# Reshaping a nanobody against ribosomal protein uS8

The starting design was a nanobody that sat against its target, small ribosomal subunit protein uS8, with all three CDR loops and part of its framework. All structures and binding effects here were predicted by computation, not measured.

Target sequence: MVNDPIGDMLAQIKNAYMAGKPVVAIPHSKMKEAVVRILAEEGYLASVAVKGEQVRKRLELTLRYEGSASALTDLKRKSKPGLRVYVGMSAIPSVVGGMGVAILSTPQGIMTGKQAKSRHIGGELLCEVW

Starting nanobody: QVQLVESGGGSVQAGGSLRLSCAASGSISSFNLVGWFRQAPGKEREGVAALRIAAGKTYYANSVKGRFTVSLDNAKNTVYLQMNSLKPEDTALYYCAALPKITSVSRNFDESAYWGQGTQVTVSA

Predicted starting complex, target first:
Amino acid sequence: MVNDPIGDMLAQIKNAYMAGKPVVAIPHSKMKEAVVRILAEEGYLASVAVKGEQVRKRLELTLRYEGSASALTDLKRKSKPGLRVYVGMSAIPSVVGGMGVAILSTPQGIMTGKQAKSRHIGGELLCEVW
Amino acid sequence: QVQLVESGGGSVQAGGSLRLSCAASGSISSFNLVGWFRQAPGKEREGVAALRIAAGKTYYANSVKGRFTVSLDNAKNTVYLQMNSLKPEDTALYYCAALPKITSVSRNFDESAYWGQGTQVTVSA
């Protein structure tokens, strides 16, 4: 079993959307929080709240729907433990013709592919979302 | 099955305007994403503008920002693309696309989306 907390979180979010759940709770980490705040800013989540203290600290993610439409359609985990993926600025992918989002870990923090390009930096390609 | 029918294409001089329409046979508000792609001869299809329905967000390609506007009329079950200040570089076959709700199968966008037949836009210098 390879430990991939980001991959596990992304799978939980996708599964929650498929099940039509209103909320999902994830054990907290700084990296998870950074990723889900980008998802919320990009409209893939309705909100992110940090709940609990210390070892019981969790991220409560409110999913976003409009009628039967879901804010998230799919996602792909890219860089994984055991097979890391790094891209330079010019190699940052355009997700779904630009309509989706690439999320990178960079020396300046976790950000979207668009943000990384505007800052002229590359990084580890964590996932693609649409 | 959902069918998408584009209309409103045509020829126009640079600086002109056109409005594309995409009528859907099913409820367009039930899709996660609806929008417009274009393909010029000898080039790959590129995203132009889209609405992510539940997100309430719009996307515009950098080349069309400030000139194009995507909108949705739920009552008419129609997606629009208002194209202003048209340039010869905007000449392409424009496709409407709609992406259904999430499924358990991870597939690429082109295989998951419904596509219209396309409407030609030609912009002369």
């Amino acid at each position: 079993m390879v430990n991939d907390p980001i991959g596990d979180m992304l799978a939980q979010i996708k599964n929650a959307y498929m099940a039509g759940k209103p909320v999902v709770a994830i054990p907290h980490s700084k990296m998870k929080e950074a990723v889900v705040r980008i998802l919320a800013e990009e409209g893939y989540l309705a909100s992110v709240a940090v709940k609990g203290e210390q070892v019981r600290k969790r991220l409560e993610l409110t999913l976003r729907y409009e009628g039967s439409a879901s804010a998230l359609t799919d996602l792909k985990r890219k860089s994984k433990p055991g097979l890391r993926v790094y891209v330079g600025m010019s190699a940052i992918p355009s997700v779904v013709g630009g309509m989706g989002v690439a999320i990178l870990s960079t020396p300046q923090g976790i950000m979207t592919g668009k943000q990384a390009k505007s800052r002229h930096i590359g990084g580890e390609l964590l996932c693609e979302v649409w | 099955q959902v069918q998408l029918v584009e209309s409103g294409g045509g020829s126009v001089q640079a600086g002109g305007s056109l409005r594309l329409s995409c009528a859907a046979s099913g409820s367009i508000s039930s899709f996660n994403l609806v929008g417009w792609f274009r393909q010029a001869p000898g080039k790959e299809r590129e995203g132009v503008a889209a609405l992510r329905i539940a997100a309430g967000k719009t996307y515009y390609a950098n080349s069309v920002k400030g000139r194009f506007t995507v909108s949705l009329d739920n009552a008419k079950n129609t997606v629009y693309l208002q194209m202003n200040s048209l340039k010869p570089e905007d000449t392409a076959l424009y496709y409407c696309a709609a992406l259904p709700k999430i499924t358990s199968v991870s597939r690429n966008f082109d295989e998951s989306a419904y596509w219209g037949q396309g409407t030609q836009v030609t912009v002369s210098a």

Numbering runs sequentially along each chain, without an antibody scheme. In CDR1, N32 hydrogen-bonded to target S70, L72 and T73. CDR2 lay against target E41 to Y44 and Y65 to A71, while binder L33, F37, A50 and Y59 gathered around target M99. CDR3 reached target T73, D74, V96 and the helix carrying M18. Each trial changed the best design so far.

## Trial 1: I53R/V105W

In CDR2, I53 rested on target E66 and A69; in CDR3, V105 grazed target D74. In our computational screen, the pair was predicted to strengthen binding, and both changes were carried forward.

R53 only brushed the same neighbors, and W105 found no steady partner. Framework F37 gained packing on target V96, and G47 a backbone hydrogen bond with target G97. The nanobody may have settled better, though neither change can be credited alone.

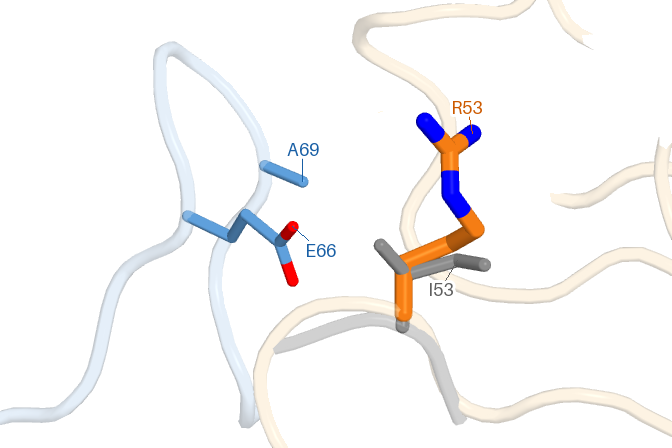
I53R beside target E66 and A69, with the old side chain gray, the new one orange and target residues blue. Only one of the repeated predictions is pictured each time, with dashes for its possible hydrogen bonds; the discussion ignores those that don't recur across predictions.

## Trial 2: A55R/K101R

Binder A55 lay against target G43, while K101 skimmed target Y17, S68 and S70. In predicted binding, these changes left the nanobody on par with the best design so far, and they were not kept.

R55 formed a salt bridge with target E42 and several hydrogen bonds, and R101 bonded to the backbone of target S68. However, binder R52 lost its hold on target E42 and Y44, so one arginine may simply have displaced another.

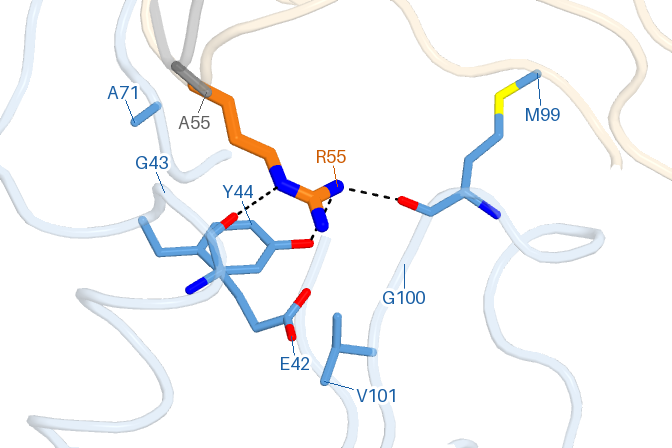
A55R with target E42, G43, Y44, A71 and M99.

## Trial 3: F31W/N32Y/L99V

Binder F31 grazed target A69, N32 hydrogen-bonded to target S70 and T73, and L99 leaned on that same threonine. By prediction, the changes may have rendered the nanobody far less potent at binding than the best design so far.

The variant could not be placed reliably. Disruption around target T73 is plausible, but there were no contacts to confirm it.

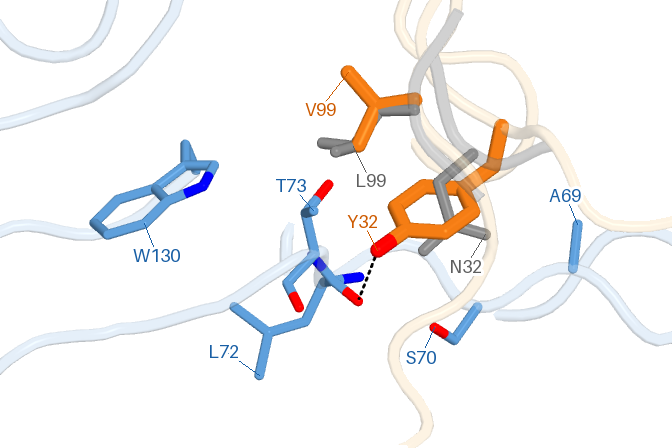
N32Y and L99V with target S70, L72, T73 and W130.

## Trial 4: A54L/F109M

Binder A54 nestled among target Y65, E66, S70 and A71, and F109 touched target V96. From what the model said, the pair likely diminished binding.

M109 kept that contact and L54 touched more of the target loop, but binder N32 lost its bonds to target T73 and the S70 backbone, turning toward A71. The larger leucine may have disturbed this neighboring polar network.

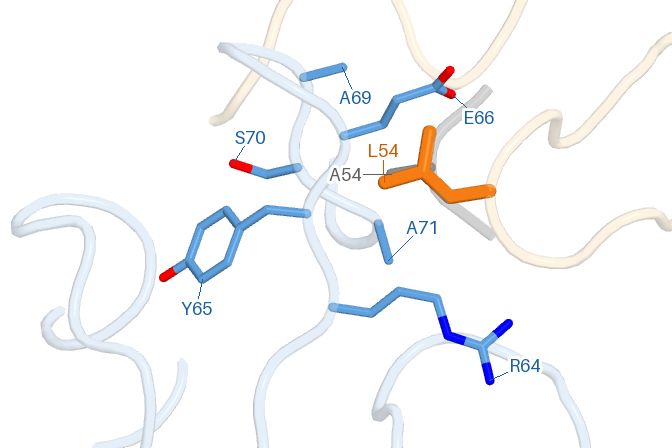
A54L with target R64, Y65, E66, A69, S70 and A71.

## Trial 5: L99I/I102G

In CDR3, L99 and I102 both rested on target T73. In the model, this variant looked like a far worse binder than the best design so far.

I99 now only skimmed target T73 and V96, and G102 scarcely reached target M18. Moving one side chain's branch point and removing the other probably stripped the packing around T73; glycine may also have loosened the loop.

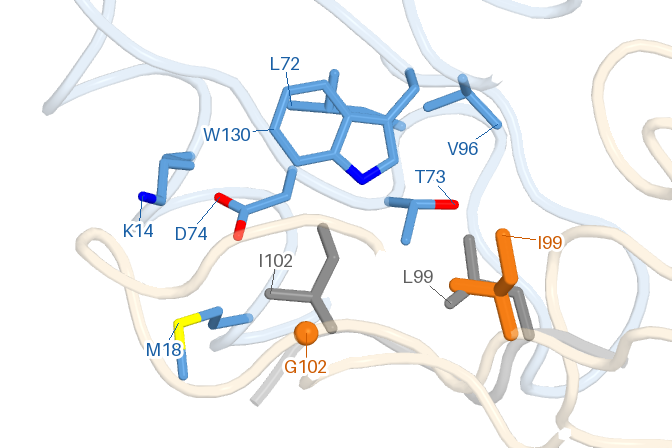
L99I and I102G with target M18, T73 and V96.

## Trial 6: S30Q/R53N/I102V

Binder S30 brushed target S68 and A69, R53 brushed target E66 and A69, and I102 lay on target T73. Our screen predicted that the combination would weaken binding.

Q30 and N53 stayed peripheral, while V102 touched target K14 and M18 as well as T73. These contacts do not explain the decline.

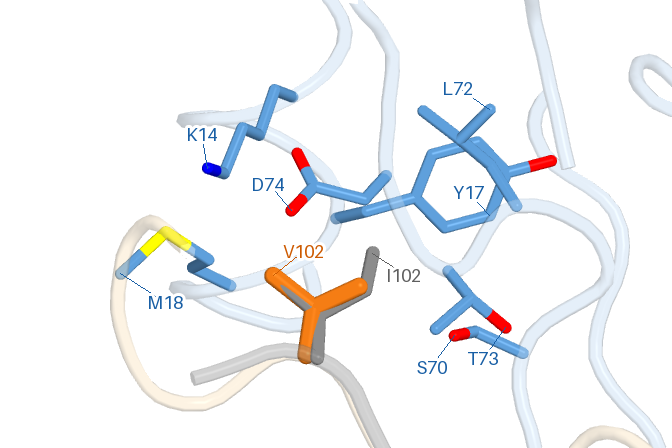
I102V with target K14, Y17, M18 and T73.

## Trial 7: K101R/I102A/R107H

Within CDR3, K101 skimmed target Y17, S68 and S70, I102 rested on target T73, and R107 grazed target D74. In predicted binding, the changes made the nanobody superior to the best design so far, and all three were carried forward.

R101 hydrogen-bonded to the backbone of target Y17 and M18, and A102 fitted against target M18 and T73. H107 bonded with target D74 and L75 and leaned on K76. Nearby, binder S104 and S106 gained backbone hydrogen bonds to target K14 and D74, respectively, and W105 gained packing on target L75. The loop apparently fitted both helix and strand better, a gain that belongs to the changes together.

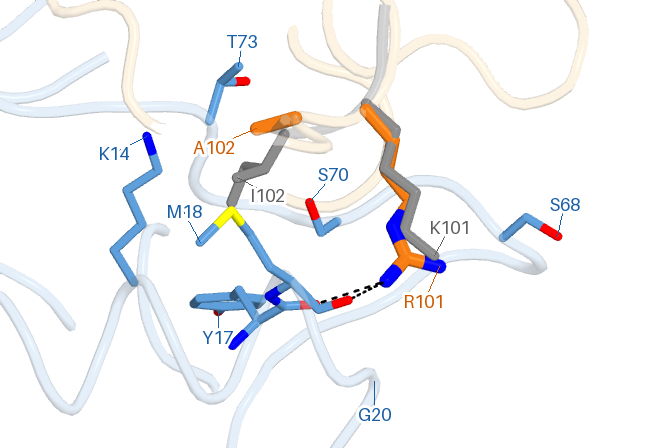
K101R and I102A with target K14, Y17, M18 and T73.

## Trial 8: N32L/P100S

Binder N32 hydrogen-bonded to target S70 and T73, and P100 lightly touched the latter. The calculation suggested that the pair may have made the nanobody much less potent at binding than the best design so far.

L32 lay against target A69 and T73, while S100 remained marginal. Leucine is close to asparagine in size but cannot form side-chain hydrogen bonds, which probably mattered. Binder A102 also lost its packing on target T73.

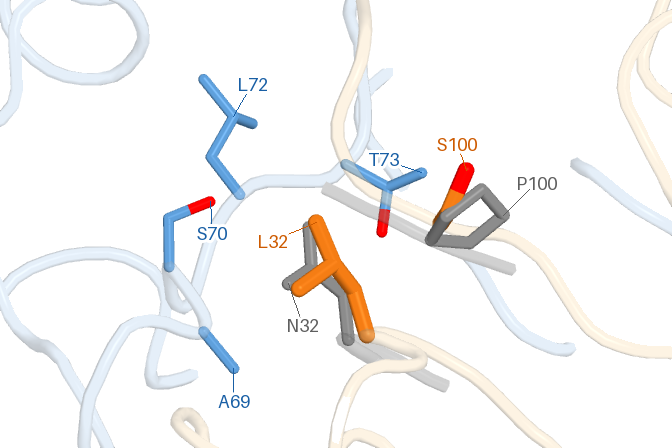
N32L and P100S with target A69, S70, L72 and T73.

## Trial 9: S30W/L99H

Binder S30 sat at the rim by target S68 and A69, and L99 pressed on target T73. According to the model, these changes likely diminished binding greatly.

No dependable arrangement emerged. Polar histidine may have suited leucine's site poorly, although the bulky tryptophan could also have been responsible.

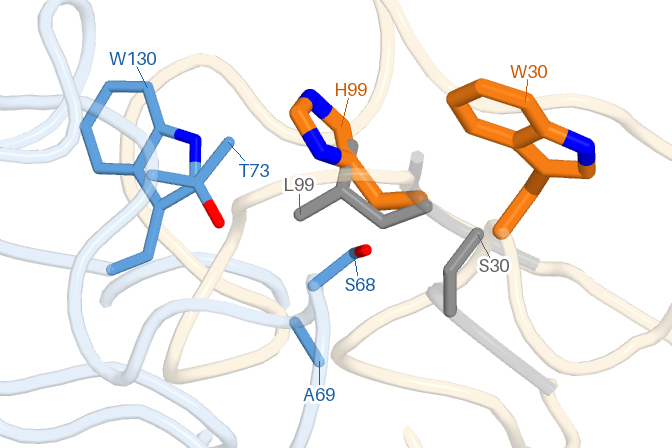
S30W and L99H laid onto the earlier design's pose, with target S68, A69, T73 and W130.

## Trial 10: A55S/S106K

Binder A55 touched target G43 and made a backbone hydrogen bond to R64; binder S106 held target D74 through side chain and backbone. The modelled variant looked like a worse binder than the best design so far.

S55 rested on target G43 and R64 without that bond, and K106 merely grazed target K14 and D74. Lysine formed no salt bridge with the aspartate, suggesting that serine's short reach suited this spot better.

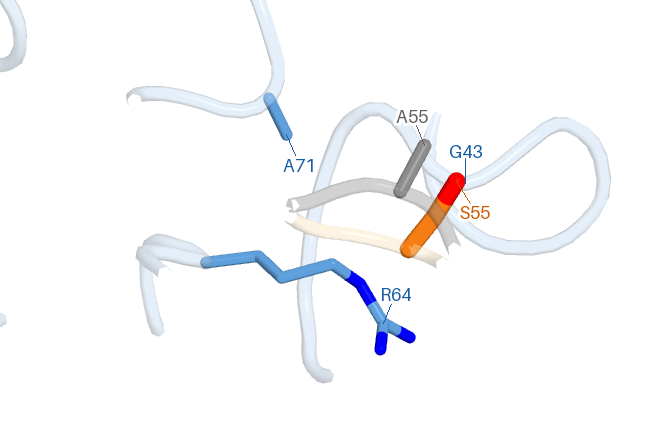
A55S with target G43, R64 and A71.

## Trial 11: S30P/S106K

Binder S30 skimmed target S68 and A69, while S106 hydrogen-bonded to target D74. In the screen, this pair was predicted to weaken binding.

P30 stayed at the rim, K106 had no lasting contact, and binder H107 lost its backbone bond to target D74. With two declines sharing S106K, the lysine is the likelier cause, though it was never tested alone.

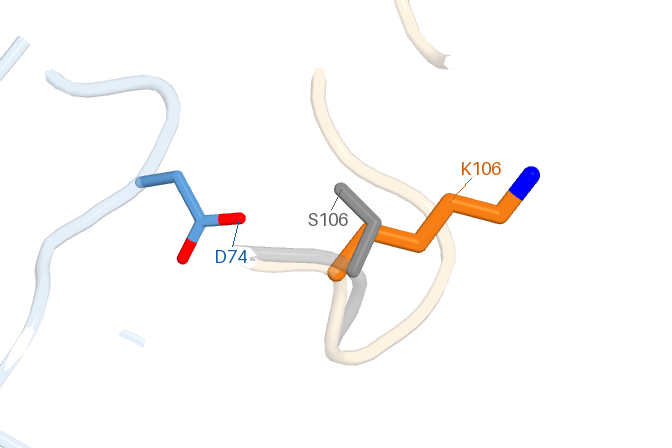
S106K beside target D74.

## Trial 12: N32F/S106T

Both binder residues supplied hydrogen bonds, N32 to target S70 and T73, and S106 to target D74. In terms of computed binding, the changes presumably made the nanobody far inferior to the best design so far.

The model could not settle on a pose. Threonine retains a hydroxyl, whereas phenylalanine replaces an amide with a nonpolar ring, so N32F seems the stronger suspect.

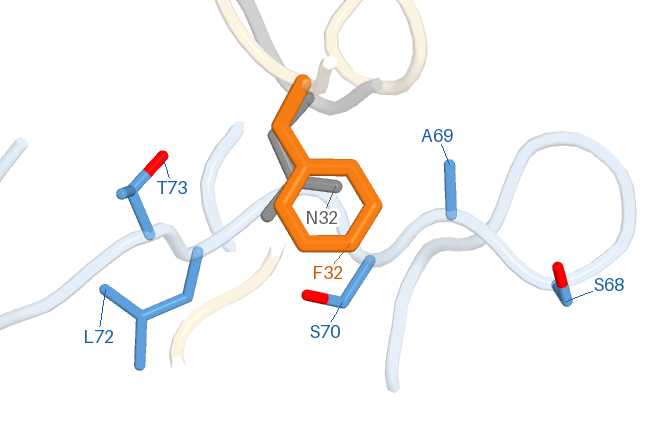
N32F with target S68, A69, S70, L72 and T73.

## Trial 13: N32Q/A102M

Binder N32 bridged target S70 and T73, and A102 sat against target M18 and T73. As modelled, the pair may have left the nanobody far less potent at binding than the best design so far.

Q32 still bonded to target S70 but missed T73. M102 left target M18 for T73 and D74, while binder S104, W105 and S106 each lost a contact. Extra length at either position may have pushed the loops out of register.

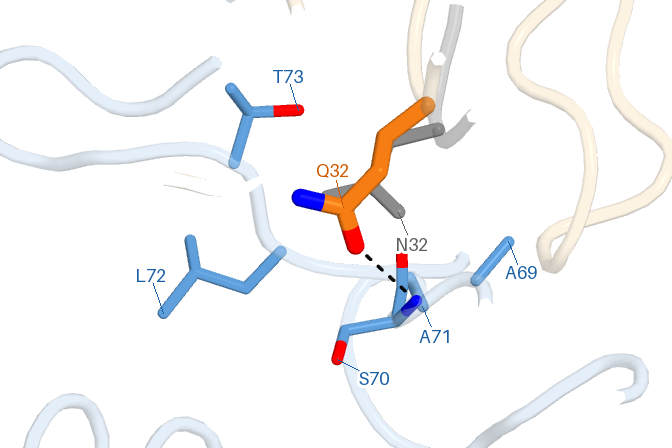
N32Q with target A69, S70, A71, L72 and T73.

## Trial 14: F31I/A55R/H107S

Binder F31 brushed target A69, A55 met target G43 and R64, and H107 engaged target D74 through K76. From what the model said, the combination likely diminished binding sharply.

I31 remained peripheral, R55 hardly reached target R64, and S107 had no stable partner. Since A55R was tolerated in trial 2, losing histidine's grip on the strand is a reasonable explanation, although R55 also sat differently here.

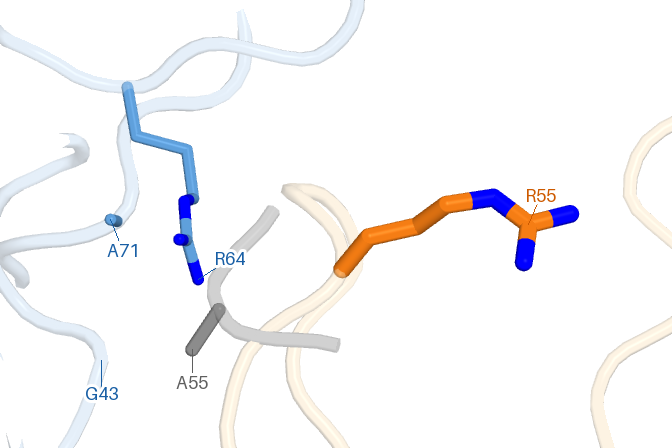
A55R with target G43, R64 and A71.

## Trial 15: A54S/Y59W

Binder A54 was tucked into the target loop from R64 to A71. Binder Y59 bonded to the backbone of target G97 and lay over G98 and M99. In the prediction, this variant looked like a much worse binder than the best design so far.

Its placement was uncertain. Serine added polarity to a snug site, and tryptophan added bulk while removing tyrosine's hydroxyl; either could have hurt.

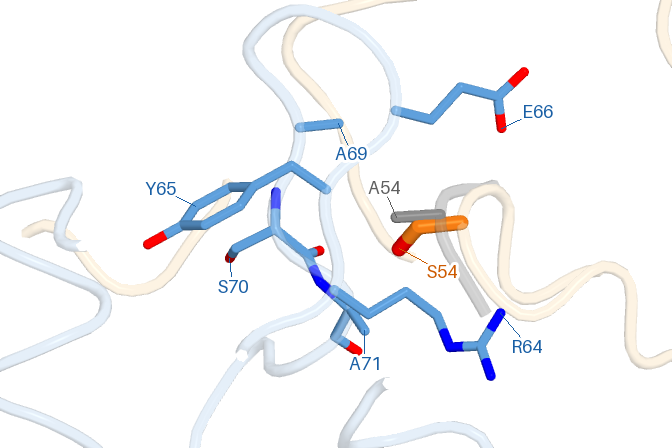
A54S with target R64, Y65, E66, S70 and A71.

## Trial 16: R53I/W105V

These changes restored two starting residues. Binder R53 grazed target E66 and A69, while W105 by now lay against target A11, K14, M18 and L75 and hydrogen-bonded to N15. Our screen predicted that the reversal would weaken binding.

I53 regained its packing, but V105 made no steady contact, and binder S104 and S106 lost their hydrogen bonds. The large indole ring probably anchored this stretch of CDR3, though position 53 changed too.

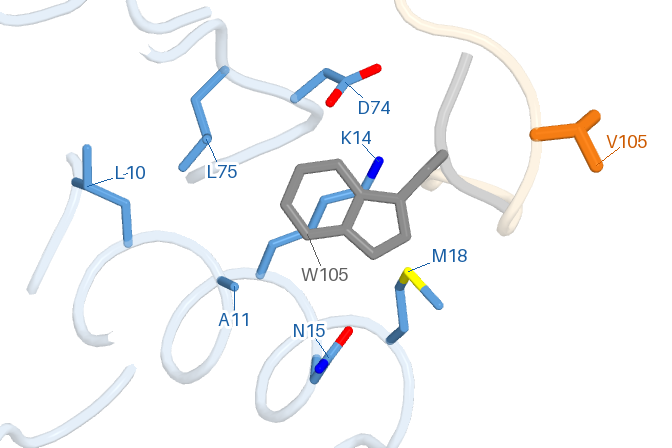
W105V with target A11, K14, N15, M18 and L75.

## Trial 17: A54Y/W105K

Binder A54 fitted the target loop around Y65, and W105 spanned the target helix and L75. By the model's account, the pair likely diminished binding severely.

No trustworthy pose was found. Tyrosine may have crowded the alanine site, and flexible, charged lysine probably could not replace tryptophan's broad surface.

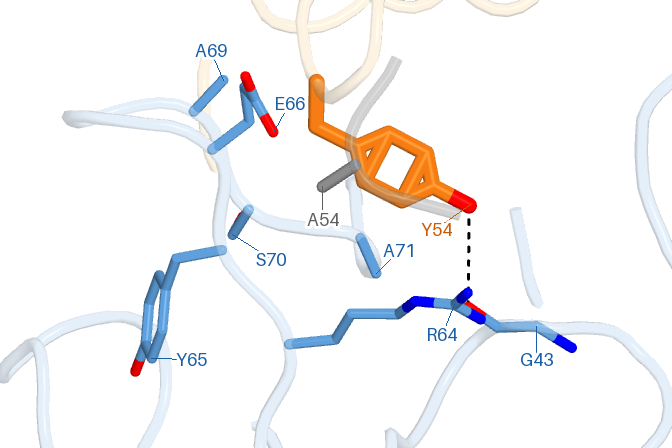
A54Y with target G43, R64, Y65, E66 and A71.

## The final design and what uS8 asks of a binder

The best design overall came from trial 7 and carried I53R/K101R/I102A/V105W/R107H. It was predicted to bind far better than the start, with a confidently modelled interface.

Final sequence: QVQLVESGGGSVQAGGSLRLSCAASGSISSFNLVGWFRQAPGKEREGVAALRRAAGKTYYANSVKGRFTVSLDNAKNTVYLQMNSLKPEDTALYYCAALPRATSWSHNFDESAYWGQGTQVTVSA

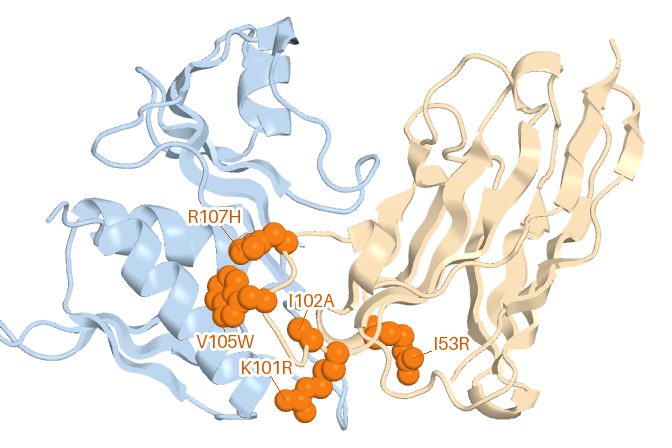
The whole final complex, with the target pale blue, the binder pale orange and side chains that differ from the start as orange spheres.

Because changes always came in groups, preferences at single positions remain inferences. The predictions favor a CDR3 that joins the target's A11 to M18 helix with its T73 to K76 strand. On the binder, that means arginine at 101 to reach the helix backbone, compact alanine at 102, broad tryptophan at 105, and serine at 106 and histidine at 107 to hydrogen-bond along the strand.

They also favor keeping binder N32 and L99 at target T73, one for hydrogen bonding and the other for nonpolar packing; every variant that replaced either fared far worse. Small A54 suits the target loop around Y65, and binder L33, F37, A50 and Y59 provide a hydrophobic seat for target M99.

The predictions argue against a longer or nonpolar side chain at binder position 32, bulk or polarity at 54, glycine or methionine at 102, and lysine at 105 or 106. They favor new contacts that leave the existing anchors in place.